# Side-chain replacements in a minibinder against carbohydrate deacetylase

The binder covers a β-strand near the N terminus of a carbohydrate deacetylase from Euteleostomi, along with neighbouring loops and one face of a helix. All structures and binding effects described here are computed, and none has been measured.

Target sequence: MARPRVRLVVTADDFGYCPRRDDGIVEAFLAGAVTSVSLLVNGAATESAAELARRHSIPTGLHANLSEGRPVGPARRGASSLIGPEGFFLGKMGFREAVAAGDVALPQVREELEAQLSCFRELLGRAPTHVDGHQHVHVLPGGQTLSWA

Starting binder, 83 residues: MNDVEEVIRRLIRLLARRTDPEKVERVRELLEEAVENGDVEPIPGASSFDGASPAEDLSPDEPILFISISFDGVNAALITPDR

The binder's first two strands form backbone hydrogen bonds along the target segment from Pro4 to Asp13, while its first helix rests against target Val10 and Ala31 to Ala33. Each step is compared with the reference, the best design up to that point.

## 1. F71K

F71K raises predicted affinity and enters the reference. In a binder loop, Phe71 only packs against target Arg21. With the pose shifted, Lys71 lies against target Asp14, Tyr17 and Arg21, makes a backbone hydrogen bond to Asp14 and forms a salt bridge with target Glu68. A flexible, positive side chain appears to suit this partly acidic patch.

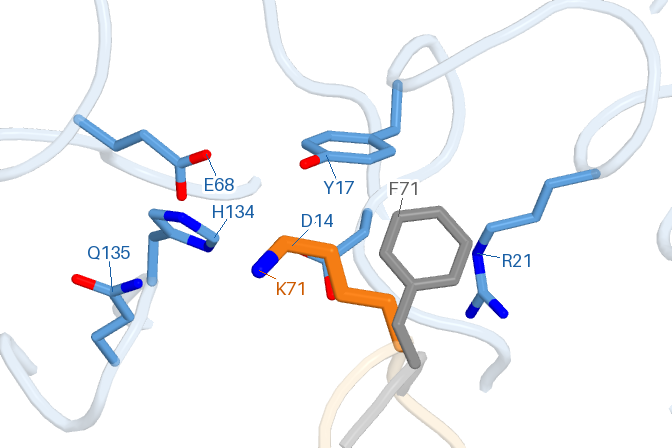
F71K near target Asp14, Tyr17, Arg21 and Glu68, with the old side chain gray, the new one orange and target residues blue. Each close-up shows one of several predicted models, with close polar atoms joined by dashes; the text counts only contacts that most of the models share.

## 2. L31W

L31W is expected to hurt greatly and is dropped. Leu31, in the binder's second helix, only grazes target Leu8, and the variant has no reliable binding pose. The indole ring may be too large for this space.

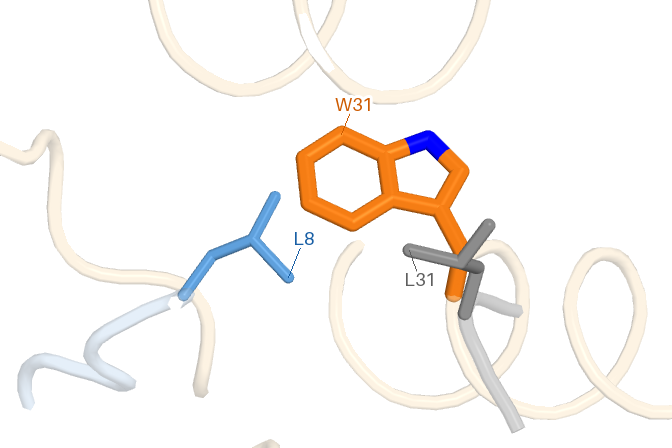
L31W laid onto the earlier design's pose, beside target Leu8.

## 3. L65Y

L65Y ranks lower, so the reference stands. This second-strand position keeps its backbone bonds to target Arg7 and Val9, but its side chain trades target Leu8 for Val6. Leucine probably fits this nonpolar face better, and new contacts elsewhere do not compensate.

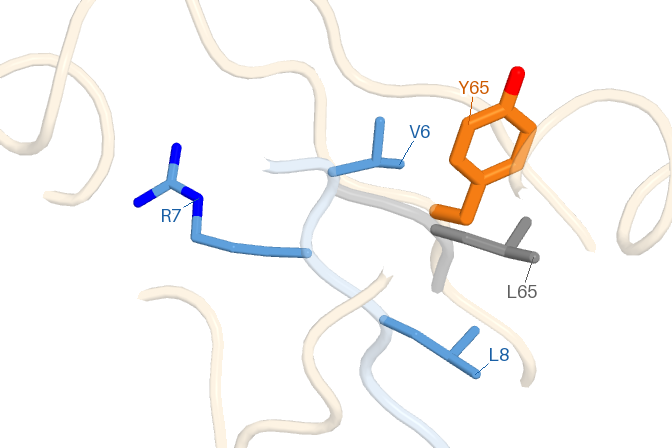
L65Y with target Val6, Arg7 and Leu8.

## 4. G38D

Predicted affinity falls sharply with G38D, which is discarded. Gly38, in the loop before the binder's first strand, hydrogen-bonds through its backbone to target Arg3. Aspartate might complement that arginine, yet no dependable pose emerges, perhaps because the turn needs glycine's flexibility.

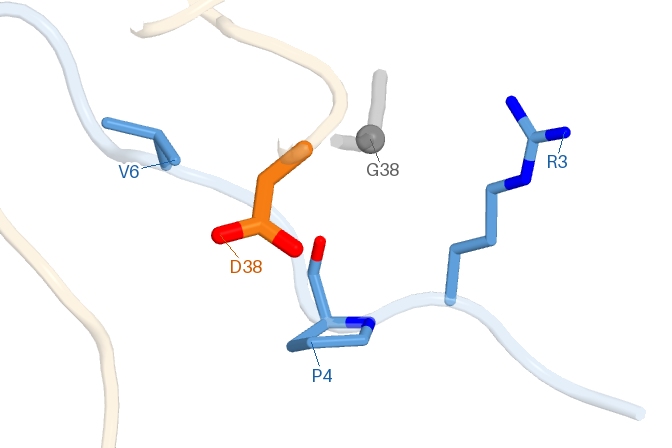
G38D near target Arg3, Pro4 and Val6.

## 5. D39E/I43W

D39E/I43W is expected to hurt and is not kept. In the binder's first strand, Glu39 preserves the backbone pairing but loses aspartate's packing and salt bridge with target Arg3. In the following loop, Trp43 retains isoleucine's contacts with target Arg7, Leu8 and Val9 and adds a backbone bond to target Thr35. The lost charge pair may matter, but the pose also shifts, and neither replacement is tested alone.

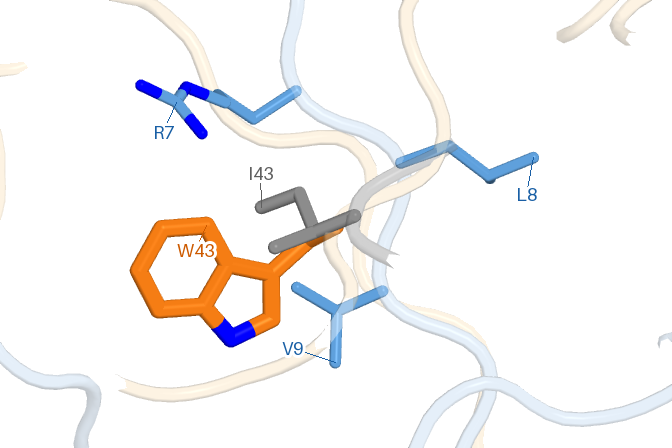
I43W with target Arg7, Leu8 and Val9.

## 6. E41W

E41W ranks far lower and leaves the reference unchanged. First-strand Glu41 forms a salt bridge with target Arg5 and backbone bonds with Val6 and Leu8. With tryptophan, the binder cannot be placed with confidence. Its bulk may disturb the strand pairing, besides removing the charge.

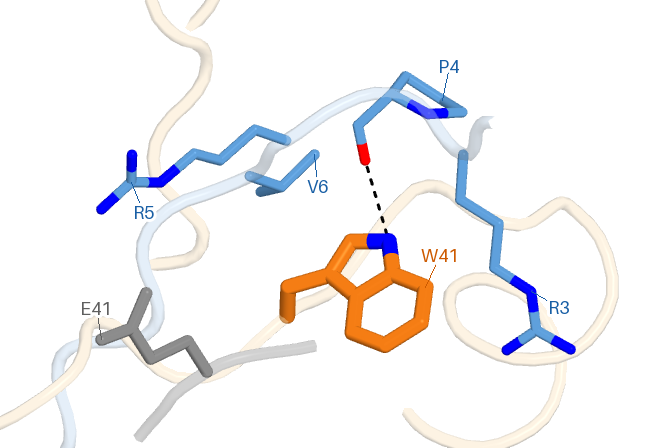
E41W beside target Arg3, Pro4, Arg5 and Val6.

## 7. G45W/I69K

With G45W/I69K, predicted affinity falls steeply, and both are set aside. Binder loop residue Gly45 just brushes target Thr35 and Pro59, while second-strand Ile69 makes backbone bonds to target Thr11, Asp13 and Arg21. No credible pose remains. Crowding at position 45 or a charge at position 69 could be responsible.

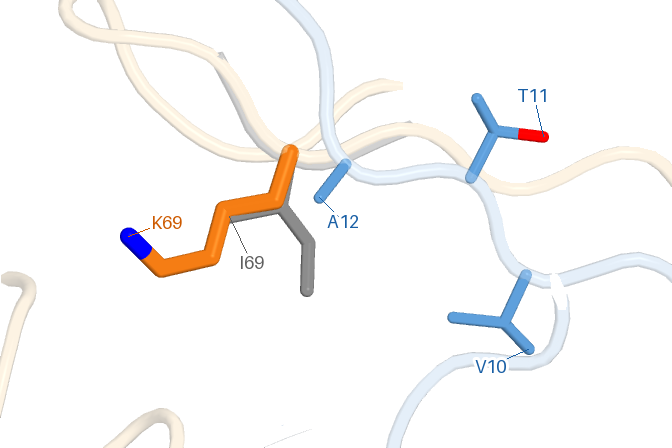
I69K near target Val10, Thr11 and Ala12.

## 8. D39I/E62D

D39I/E62D is expected to hurt severely and is rejected. Binder Asp39 forms a salt bridge with target Arg3, and second-strand Glu62 another with target Arg7. The pair removes one acid and shortens the other, plausibly weakening the match to these arginines, though the pose is too uncertain to show this.

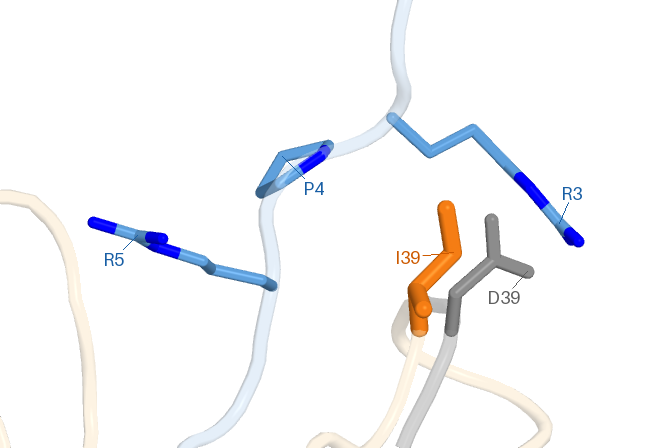
D39I with target Arg3, Pro4 and Arg5.

## 9. A34F

A34F ranks much lower, and alanine stays. Ala34, in the binder's second helix, makes only marginal contact with target Val6, and the variant yields no trustworthy pose. As at position 31, light contact may not mean there is room for a ring.

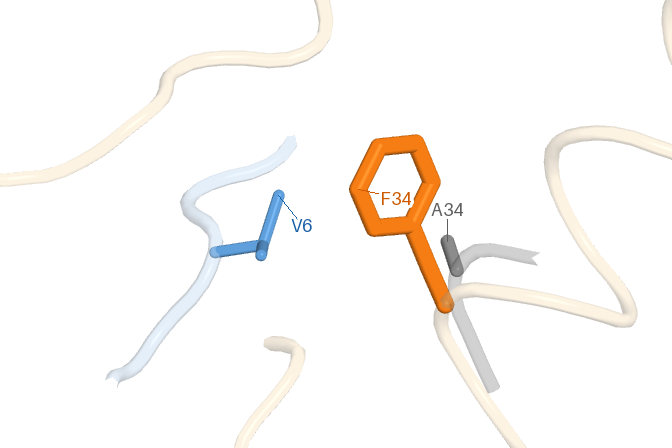
A34F beside target Val6.

## 10. L11V/I43T

Predicted affinity falls markedly with L11V/I43T, so neither is retained. In a shifted pose, position 11 of the binder's first helix leaves target Val10 for Ala33. Thr43 keeps the backbone bond to target Leu8 but loses isoleucine's packing on Arg7 and Val9. Reduced nonpolar contact at either site may explain the result.

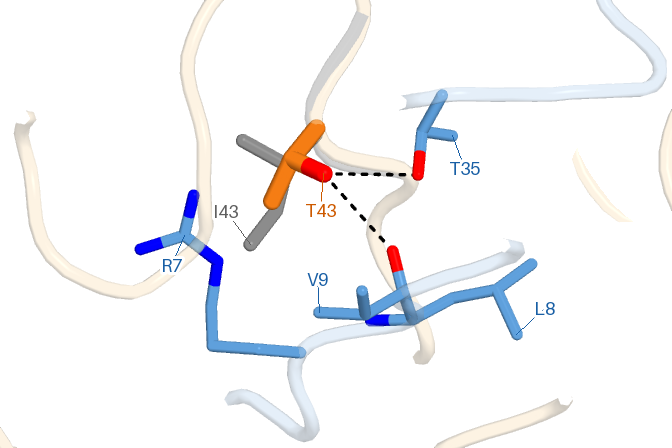
I43T with target Arg7, Leu8, Val9 and Thr35.

## 11. P63Q/S68T

P63Q/S68T, both in the binder's second strand, is expected to help and joins the reference. Gln63 packs on target Pro4 instead of Val6 and adds a backbone bond to Arg5 alongside that to Arg7. Binder Asp61 also pairs with target Arg5. Unlike proline, glutamine has a backbone NH, which may let the sheet extend. Thr68 packs on target Asp13, where serine formed a hydrogen bond. The two effects cannot be separated, and the gain comes despite binder Glu41 losing its salt bridge.

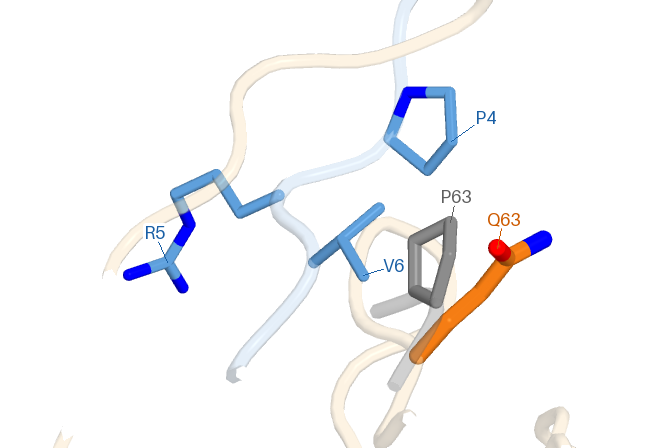
P63Q near target Pro4, Arg5 and Val6.

## 12. V74S

V74S ranks far lower and is not adopted. Val74, in the binder's third strand, scarcely reaches target Trp148, and serine has no lasting target contact. The pose shifts, and binder Val35, Glu36 and Gly38 lose their backbone bonds to target Arg3. Valine may act indirectly, by supporting the binder's fold.

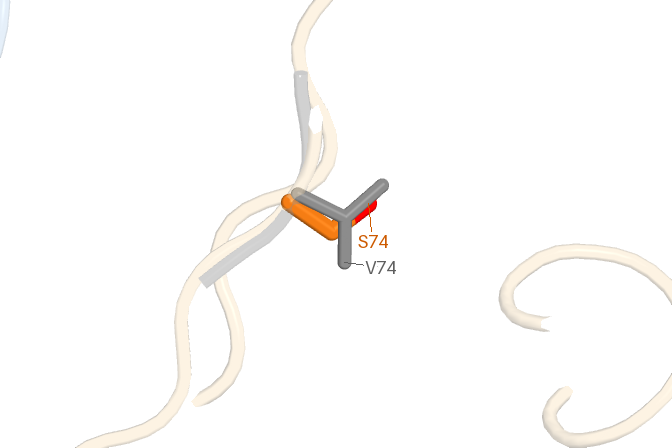
V74S, with no target residue close enough to be drawn.

## 13. L11Y/I69R

L11Y/I69R is expected to hurt badly, and the reference holds. Binder Leu11 rests on target Val10, and Ile69 pairs with target Thr11 and Asp13. The variant has no well-defined pose. Both steps placing a positive charge at position 69 fare poorly, but each includes a bulky replacement elsewhere.

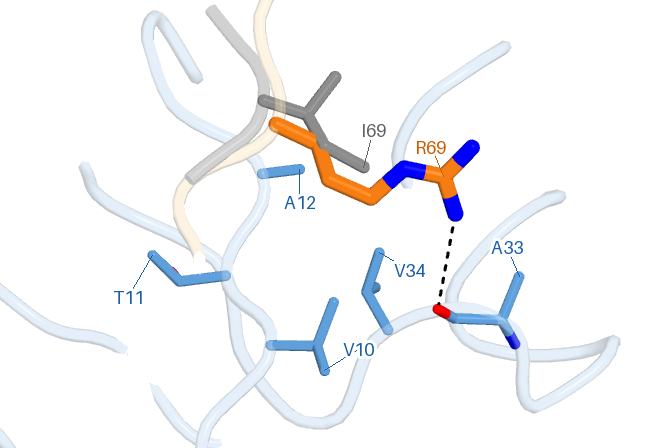
I69R near target Val10, Thr11, Ala12, Ala33 and Val34.

## 14. Q63P/K71P

Q63P/K71P lowers predicted affinity and is discarded. The pose shifts, and binder Pro63 loses glutamine's contacts with target Pro4 and Arg5. Pro71 still touches target Asp14 and Arg21 but gives up the Asp14 hydrogen bond, the Tyr17 contact and the Glu68 salt bridge. Both losses fit the interpretations of steps 1 and 11.

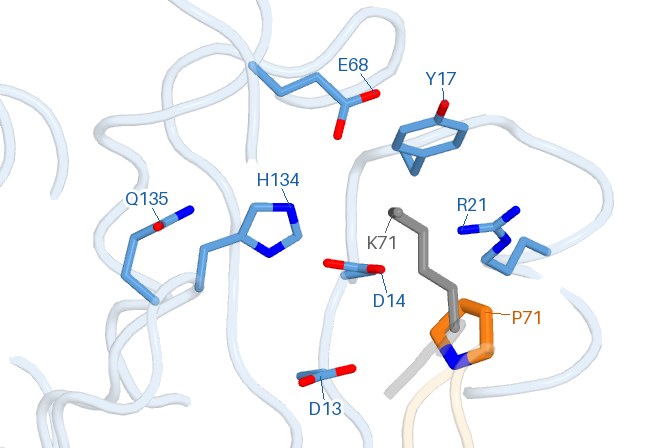
K71P with target Asp14, Tyr17, Arg21 and Glu68.

## 15. I43V

I43V ranks higher and is carried forward. Binder Val43 keeps isoleucine's packing on target Arg7 and its backbone bonds to Leu8 and Thr35, losing only the Val9 contact. The contacts do not explain the gain, but they suggest that losing Val9 is not by itself the problem in step 10.

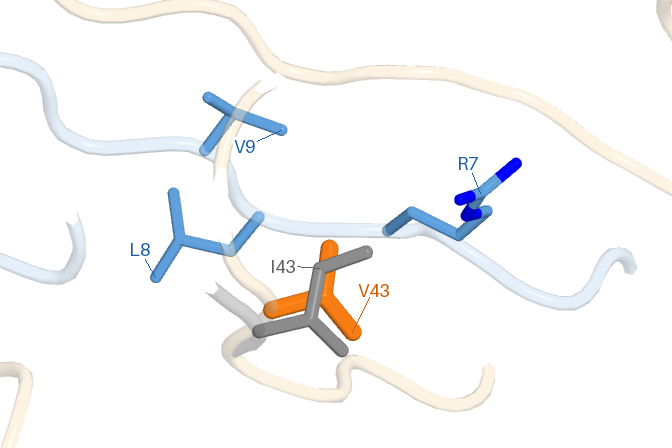
I43V with target Arg7, Leu8 and Val9.

## 16. G45A/D57A

Predicted affinity rises with G45A/D57A, and both enter the reference. Binder Ala45 keeps glycine's backbone bond to target Ser36 and adds packing on His130, while binder Ser47 gains a backbone bond to target Thr129. Loop position 57 has no persistent target contact before or after. The added methyl at position 45 may fill a small gap, although an indirect effect of D57A remains possible.

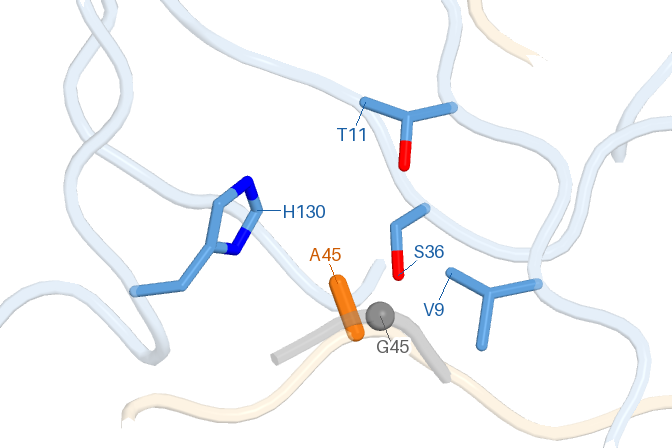
G45A near target Val9, Thr11, Ser36 and His130.

## The resulting design

The best design carries I43V/G45A/D57A/P63Q/S68T/F71K. It ranks far higher than the starting binder, and its interface is predicted with confidence.

Final sequence: MNDVEEVIRRLIRLLARRTDPEKVERVRELLEEAVENGDVEPVPAASSFDGASPAEALSPDEQILFITISKDGVNAALITPDR

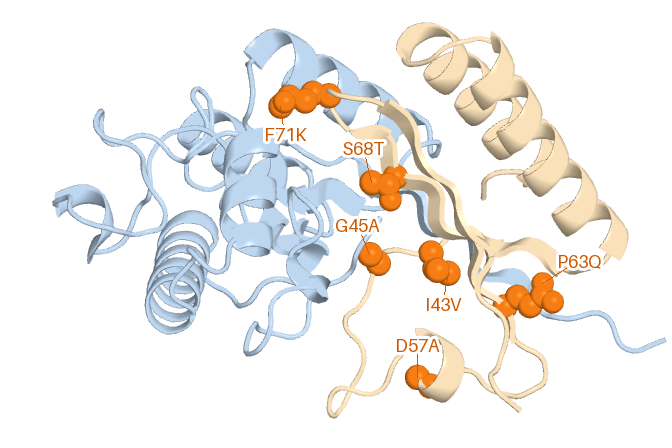
The final complex, with the target pale blue, the binder pale orange and side chains that differ from the start as orange spheres.

## What the target wants

The predictions favor extended backbone pairing with target Pro4 to Asp13, carried by binder positions 39 to 43 and 61 to 69. Aliphatic side chains suit the nonpolar face: binder Leu11, Leu31, Val40, Leu65 and Ile67 cover target Val6, Leu8 and Val10. Binder Asp39, Asp61 and Glu62 supply negative charge to target Arg3 and Arg5, while Lys71 reaches the patch around target Asp14 and Glu68. Valine is preferred at binder position 43 and, on evidence from paired replacements, so are alanine at 45, glutamine at 63 and threonine at 68.

The predictions disfavor aromatic rings at binder positions 31, 34, 41 and 65, aspartate in place of Gly38, and serine in place of Val74. Less certainly, they argue against changing Leu11 or Asp39, a positive charge at 69, and proline at 63 or 71.